User: The target is the Clostridia HicA toxin, from a toxin-antitoxin system: MGYTFTWDDIEKICRKLGMKKQGKTAVWKGVGPDGIKRTCVIHAKHKGNIGSGLAQKIATRELGFSSVEEMYNFLKAI

The starting antibody Fv is: VH: EVQLVQSGAEVKKPGASVKVSCKASGYSLTSYWMYWVRQAPGQGLEWIGEIDTGDGITNFNEKFKSRATLTVDTSTSTAYLELSSLRSEDTAVYYCARREKRTYWGQGTLVTVSS VL: DIQMTQSPSSLSASVGDRVTITCKASQNIYYHVAWFQQKPGKAPKGLIRSANKLDSGVPSRFSGSGSGTDFTLTISSLQPEDFATYYCQQVNWDSGTFGQGTKVEIK

Here is the predicted structure of the unmutated complex.
């Protein structure tokens, strides 16, 4: 069972996390769910689902969720 | 295991500067923020500022911005707080701290400013 | 500039009591609150991060809750080693303001 995300979903997640877009760039900065400062790049012009490998990187490395599942549950609670 | 070891106690005159060091050990190579906090005798914790050890970006409490300098020497894994134009009210224990999945604290450095 | 206001400033309690400490932020800080314990002459010790995530090695009698502006630290059954001063901290990208502290004393 896979978890799927669009870039619009990632933007919603970043907004709920309290992250801020840095000027006109695609860069968002804030504090992740793990309490650590995080940076996430959002490619809002790309349509469709984000690949599973990239979703894993976004969830754990860029945002600081413990898993893609945690990120999915966070999104669904919005 | 991360350990933060700070330099020893200092006694300073008003108008002088102090430089407190904070050496990190037990650390794998990752970027992190180093926080600086102080506590005057009988008082609460006061945030001074922070530095990103990877790129040197800093954020300061406005109260300290004109007098505090934060630096990092990555070759020795040591962060520094320098506070200039010392006053008696700067007498405090100064802490470094690093936030990961938990917060690691240095042991504190007592700085006494007296005439 | 974000202010963090703790309540109460101090309290007296007995072993076994449920203790609740609150912290109010002057603006929305989402879940970006940490809680610390400090005993005299010691560095602070982390308890809670991200409003409700217990730090490693912290007893399960400690818990945190809240989001937005109102946050709570709870000790479900106070133990002799829990008499200390407690601080909340707002953890934002560009600031890290502390509350003024709450001293928990033996009754």

Where do they meet?

Model: The site centres on target strand residues Lys29 to Gly32 and Gly35 to Thr39, joined by Pro33 and Asp34, with Leu17, Glu70 and Phe74 on nearby helices. VH Trp33, VH Glu50 and VL Trp93 surround target Lys37, while CDR-L1 and CDR-L2 reach Leu17 and the Pro33 turn. Numbering is sequential along each chain, and residues without VH or VL are the target's.

Structures and outcomes alike are computed predictions, with no assay behind them.

User: Would a candidate with VL Y30I and VL N92Y be preferred over the starting baseline?

Model: No, they are predicted to bind about equally, so the baseline stays. In CDR-L1, the smaller VL Ile30 keeps Leu17 but loses Gly18, which VL Tyr92 in CDR-L3 picks up. VH Asp52 and VH Asp55 gain salt bridges to Lys29, without net benefit.

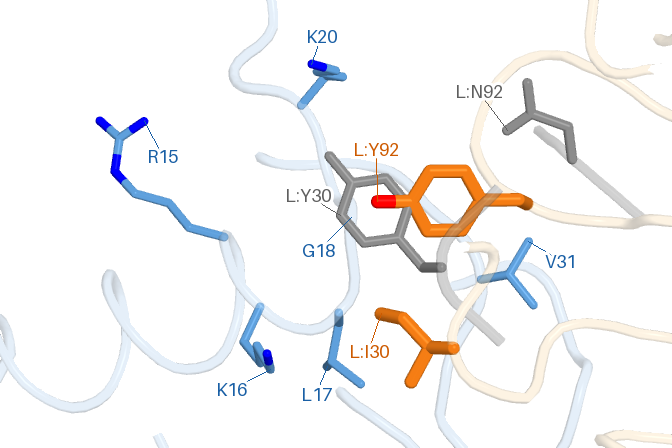
VL Y30I and VL N92Y near target Leu17 and Gly18, with old side chains gray, new ones orange and target residues blue. The close-ups each come from a single predicted structure, whose polar contacts are dashed; the text goes by what most predictions agree on, which may be fewer bonds.

User: Summarise the binding consequence of VH W33Q with VL S50L.

Model: Predicted binding is greatly reduced. In the baseline, VH Trp33 in CDR-H1 lies against Lys37, and VL Ser50 in CDR-L2 hydrogen-bonds to the backbone of Pro33 and Gly35. Losing the ring and the hydroxyl could undo both, but the candidate cannot be placed reliably.

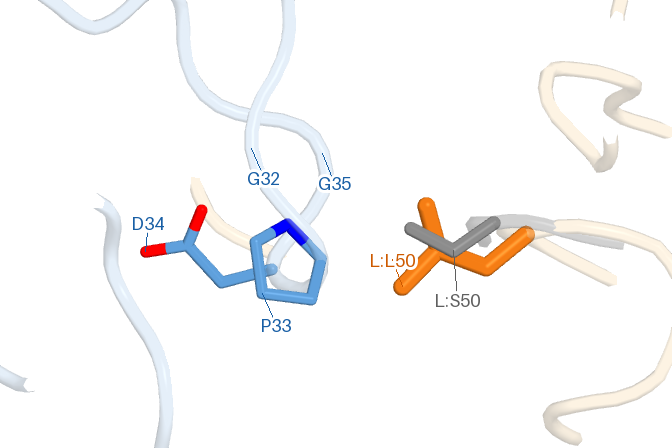
VL S50L beside target Pro33, Asp34 and Gly35.

User: What happens to the grip with VH E50Y, VL R49Y and VL V91F?

Model: It is expected to loosen. The edits remove the CDR-H2 charge pairing VH Glu50 with Lys37, replace framework VL Arg49, which bonds to the Asp34 backbone, and enlarge a marginal CDR-L3 contact. With the new pose uncertain, any of these could be responsible.

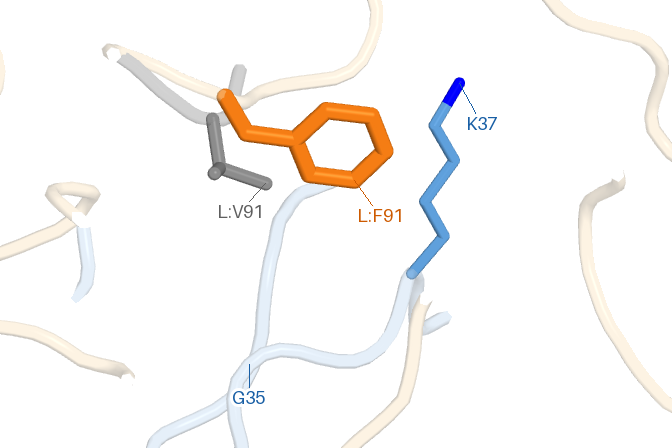
VL V91F laid onto the baseline pose, near target Gly35 and Lys37.

User: Do VH W33T, VH E100K and VL W93F make a better binder?

Model: No, a far worse one in the prediction. Both tryptophans flanking Lys37 shrink, and the charge reverses at a CDR-H3 position that grazes Asp34 and Ile36. Less cover for the lysine's hydrocarbon stem is a plausible cause, though no dependable structure emerges.

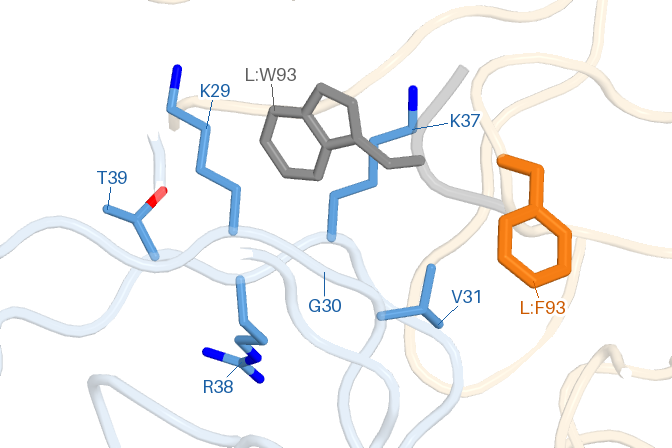
VL W93F laid onto the baseline pose, near target Lys29, Gly30 and Lys37.

User: Do VL Y31F and VL W93D strengthen or weaken the complex?

Model: They weaken the modelled complex sharply. In the baseline, VL Tyr31 in CDR-L1 touches Leu17, Gly32 and Pro33 and bonds to the Val31 backbone. VL Trp93 in CDR-L3 covers Lys29, Gly30 and Lys37, a surface aspartate is too small to match. The candidate's own contacts are unresolved.

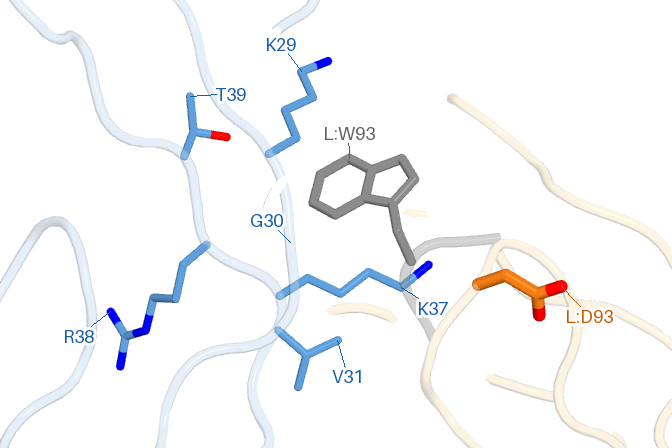
VL W93D laid onto the baseline pose, near target Lys29, Gly30 and Lys37.

User: Would VL Y30N, VL Y31F and VL W93D together be preferred over the baseline?

Model: No, predicted binding is about the same, and the baseline stays. VL Asn30 only brushes Lys16, VL Phe31 keeps just Pro33, and VL Asp93 has no stable contact. Perhaps in compensation, VH Tyr32 meets Ile36, while VH Trp33 and VH Asp52 engage Lys29. Only VL Y30N separates this from the previous candidate, and its own contacts don't explain the recovery.

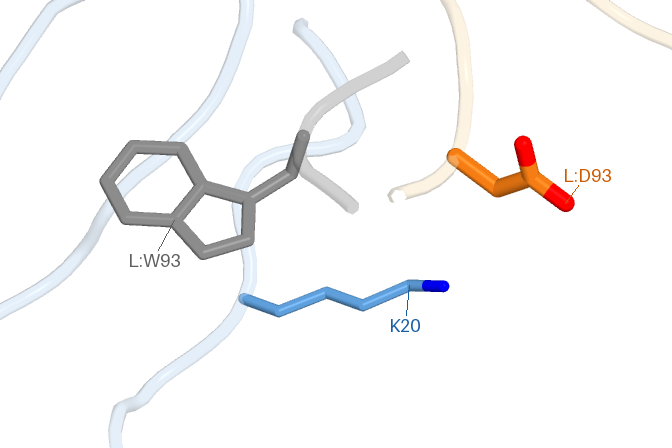
VL W93D near target Lys20, with the baseline laid onto the new pose.

User: Summarise the binding consequence of VL I29V, VL Y31F and VL G96W.

Model: Predicted binding is greatly enhanced, and this becomes the baseline. Without the hydroxyl, VL Phe31 gives up the Val31 hydrogen bond and sits among Leu17, Pro33 and Phe74, a nonpolar patch that should suit a bare ring. Elsewhere, VH Arg99 and VL Lys53 gain bonds to the backbone of Gly35 and Pro33 respectively, and VH Glu100 meets Ile36. VL Val29 in CDR-L1 and VL Trp96 in CDR-L3 make no lasting target contact but might shape their loops, so no single edit earns the credit.

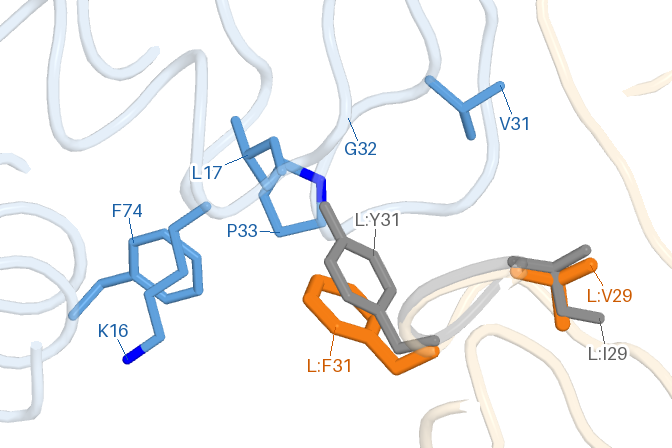
VL Y31F and VL I29V with target Leu17, Pro33 and Phe74.

User: How would the grip respond to VH W33F, VL Y30N and VL F31Y?

Model: It is predicted to loosen greatly. The edits shrink the ring against Lys37, remove the one against Leu17 and Gly18, and return a hydroxyl to the nonpolar patch. Each could cost packing, but there is no trustworthy pose to check.

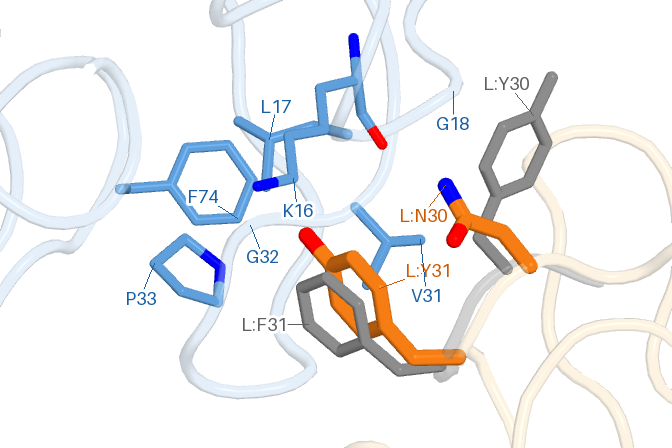
VL F31Y and VL Y30N laid onto the baseline pose, near target Leu17, Gly18 and Phe74.

User: Do VH N59G, VH K101R and VL R49D make a better binder?

Model: No, the computed result is far worse. VH Arg101 in CDR-H3 gains contact with Asp34 and a salt bridge to Glu70. However, VH Gly59 and VL Asp49 lose faint contacts with Lys37 and Asp34 respectively, VH Glu100 leaves Ile36, and VL Lys53 loses its Pro33 bond. Placing an acid near Asp34 may also cause repulsion.

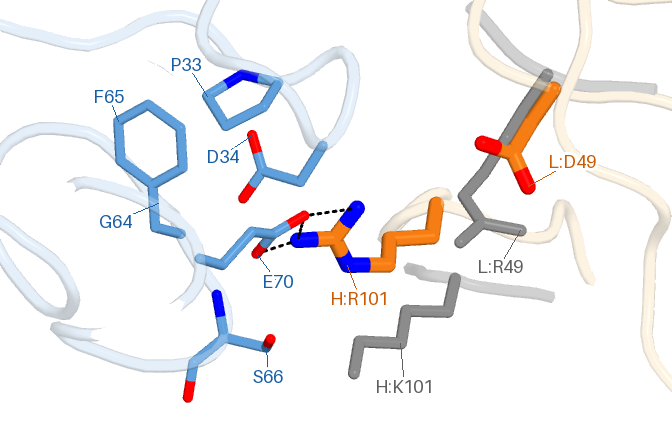
VH K101R and VL R49D near target Asp34 and Glu70, with the baseline laid onto the new pose.

User: Do VH G54T and VH R99E strengthen or weaken the complex?

Model: They strengthen it in the prediction, and both join the baseline. VH Thr54 in CDR-H2 has no persistent target contact. VH Glu99 in CDR-H3 loses arginine's bond to the Gly35 backbone and only skims Ile36. VH Glu100 also eases off Ile36, while VL Arg49 regains its Asp34 backbone bond. These contacts don't clearly explain the gain.

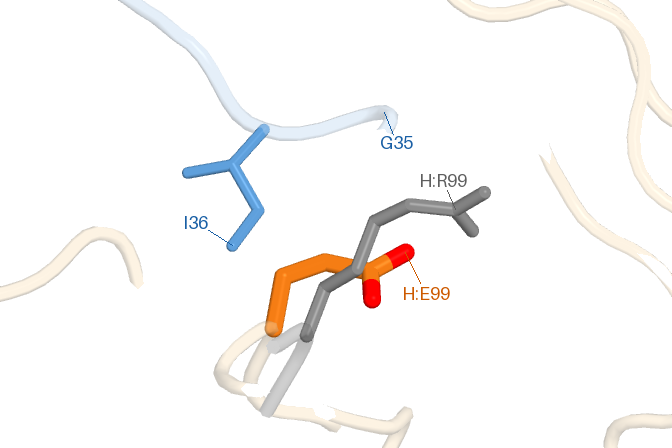
VH R99E beside target Gly35 and Ile36.

User: Would VL Y30E with VL R49K be preferred over this baseline?

Model: No, the baseline is predicted to bind far better. Glutamate puts a charge where VL Tyr30 covers Leu17 and Gly18, and lysine may not reproduce the bond from VL Arg49 to Asp34. Both are inferences, since the candidate's placement is uncertain.

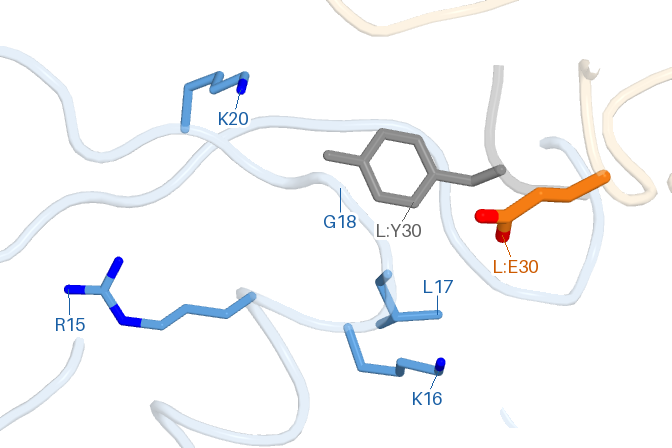
VL Y30E near target Lys16, Leu17 and Gly18.

User: Summarise the binding consequence of VH E50Q, VL Y30I and VL R49K.

Model: Computed binding falls steeply. Neutral VH Gln50 loses the Lys37 salt bridge, VL Ile30 keeps Leu17 without Gly18, and VL Lys49 trades the Asp34 bond for contact with Gly35. The pose shifts, breaking bonds to the Val31 and Pro33 backbone. New salt bridges to Lys29 apparently cannot compensate.

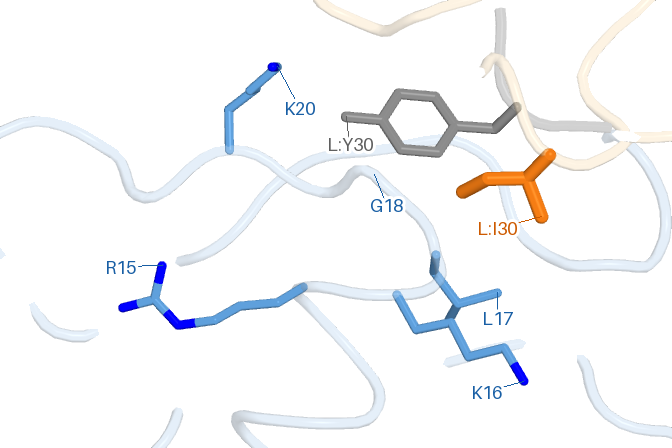
VL Y30I near target Leu17 and Gly18.

User: What would VH E100D with VL W93D do to the grip?

Model: It is expected to loosen markedly. VH Glu100 only grazes Ile36, whereas VL Trp93 spans Lys29, Gly30 and Lys37. That makes the tryptophan the likelier loss on this baseline, although the edits are not separated and no reliable pose results.

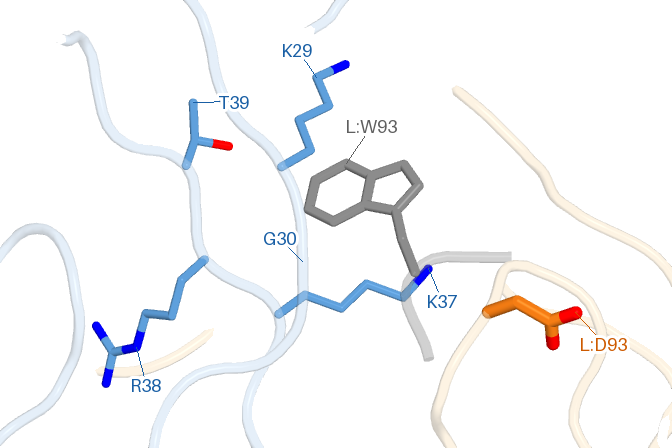
VL W93D laid onto the baseline pose, beside target Lys29, Gly30 and Lys37.

User: Do VH Y35H and VL F31Y make a better binder?

Model: No, a much worse one by prediction. VH Tyr35 in CDR-H1 rests against Lys37 in this baseline, and the shorter histidine loses that contact. VL Tyr31 keeps Phe74 but loses Leu17 and Pro33, suggesting that the hydroxyl changes how the ring sits.

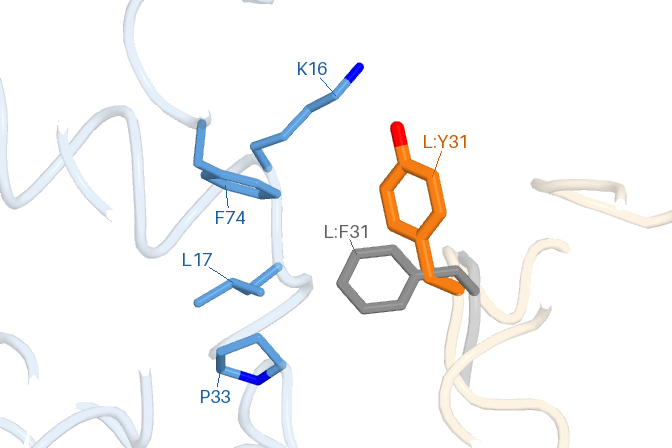
VL F31Y with target Leu17, Pro33 and Phe74.

User: Do VL H32A and VL K53W strengthen or weaken the complex?

Model: They are predicted to weaken it severely. VL His32 in CDR-L1 bonds to the backbone of Leu17 and Val31, while VL Lys53 in CDR-L2 bonds to the Pro33 backbone and pairs with Glu70. Alanine lacks the polar ring and tryptophan the charge, which may be why no clear pose forms.

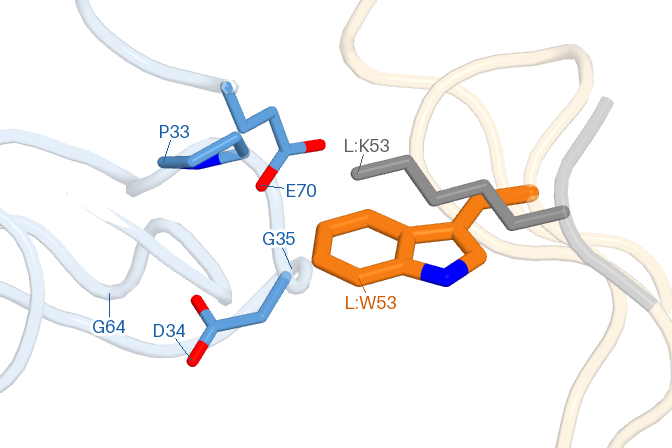
VL K53W laid onto the baseline pose, near target Pro33 and Glu70.

User: Would VH Y35F with VL N92E be preferred over the baseline?

Model: No, the prediction strongly favors the baseline. VH Phe35 loses the Lys37 contact, hinting that the tyrosine hydroxyl matters here. VL Glu92, like the asparagine, only skims Val31 and Lys37, but its charge could still have an effect. VL Phe31 also loses Phe74.

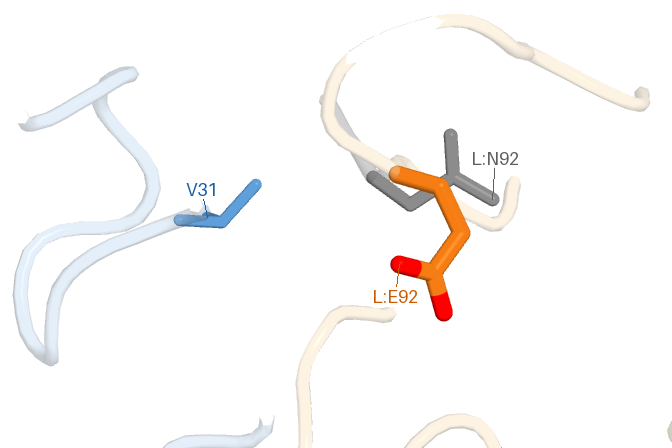
VL N92E beside target Val31.

User: Summarise the binding consequence of VH W33E with VL K53H.

Model: Modelled binding is greatly reduced. Glutamate might attract Lys37, but it lacks the broad face that VH Trp33 lays against it. Histidine, shorter and mostly neutral, is probably a poorer partner for Glu70 than VL Lys53. The pose is too uncertain to confirm either idea.

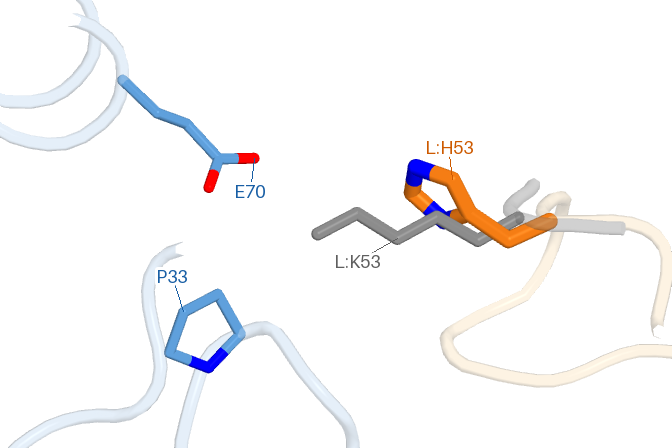
VL K53H near target Pro33 and Glu70.

User: How would the grip fare with VL Y30V and VL W93Q?

Model: It is predicted to loosen substantially. VL Val30 loses Leu17 and Gly18, and VL Gln93 merely brushes Gly18 and Lys37. VL Phe31 also leaves Leu17, and bonds to the Val31 and Asp34 backbone disappear, despite new salt bridges to Lys29. The two aromatic side chains may help seat their neighbours.

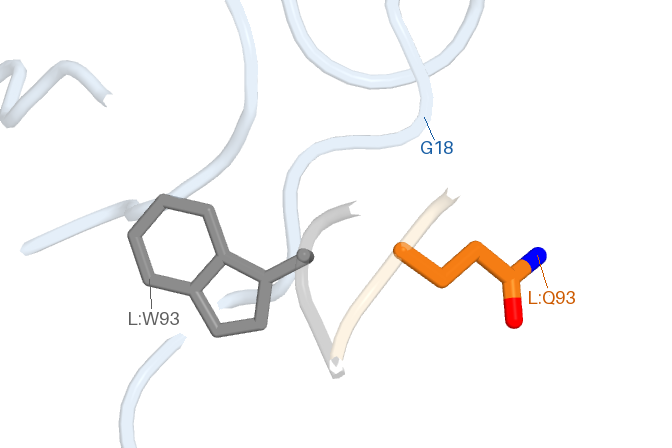
VL W93Q near target Gly18, with the baseline laid onto the new pose.

User: Which design is best overall?

Model: The one carrying VH G54T, VH R99E, VL I29V, VL Y31F and VL G96W. It has a confidently modelled interface and is predicted to bind far better than the start.

Its sequence is: VH: EVQLVQSGAEVKKPGASVKVSCKASGYSLTSYWMYWVRQAPGQGLEWIGEIDTTDGITNFNEKFKSRATLTVDTSTSTAYLELSSLRSEDTAVYYCAREEKRTYWGQGTLVTVSS VL: DIQMTQSPSSLSASVGDRVTITCKASQNVYFHVAWFQQKPGKAPKGLIRSANKLDSGVPSRFSGSGSGTDFTLTISSLQPEDFATYYCQQVNWDSWTFGQGTKVEIK

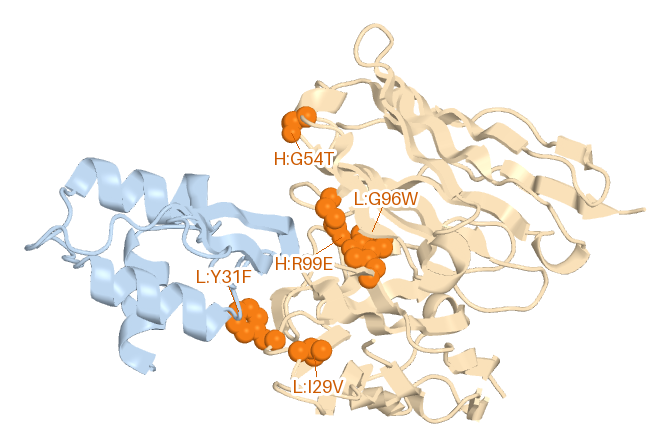
The final complex, with the target pale blue, the binder pale orange and side chains that differ from the start as orange spheres.

User: What does this target want from a binder?

Model: The edits come in groups, so preferences at single positions are inferred. The predictions favor enclosing Lys37 with aromatics at VH Trp33, VH Tyr35 and VL Trp93, plus an acid at VH Glu50. They favor VL Tyr30 over Leu17 and Gly18, and a nonpolar ring, VL Phe31, among Leu17, Pro33 and Phe74. The target's exposed backbone suits hydrogen-bonding side chains at VL His32, VL Arg49, VL Ser50 and VL Lys53, the last also offering a positive charge to Glu70.

They generally disfavor shrinking those aromatics, removing either salt bridge or replacing the backbone partners, even with similar residues. Extra salt bridges to Lys29 bring no predicted net gain when existing contacts are lost alongside them.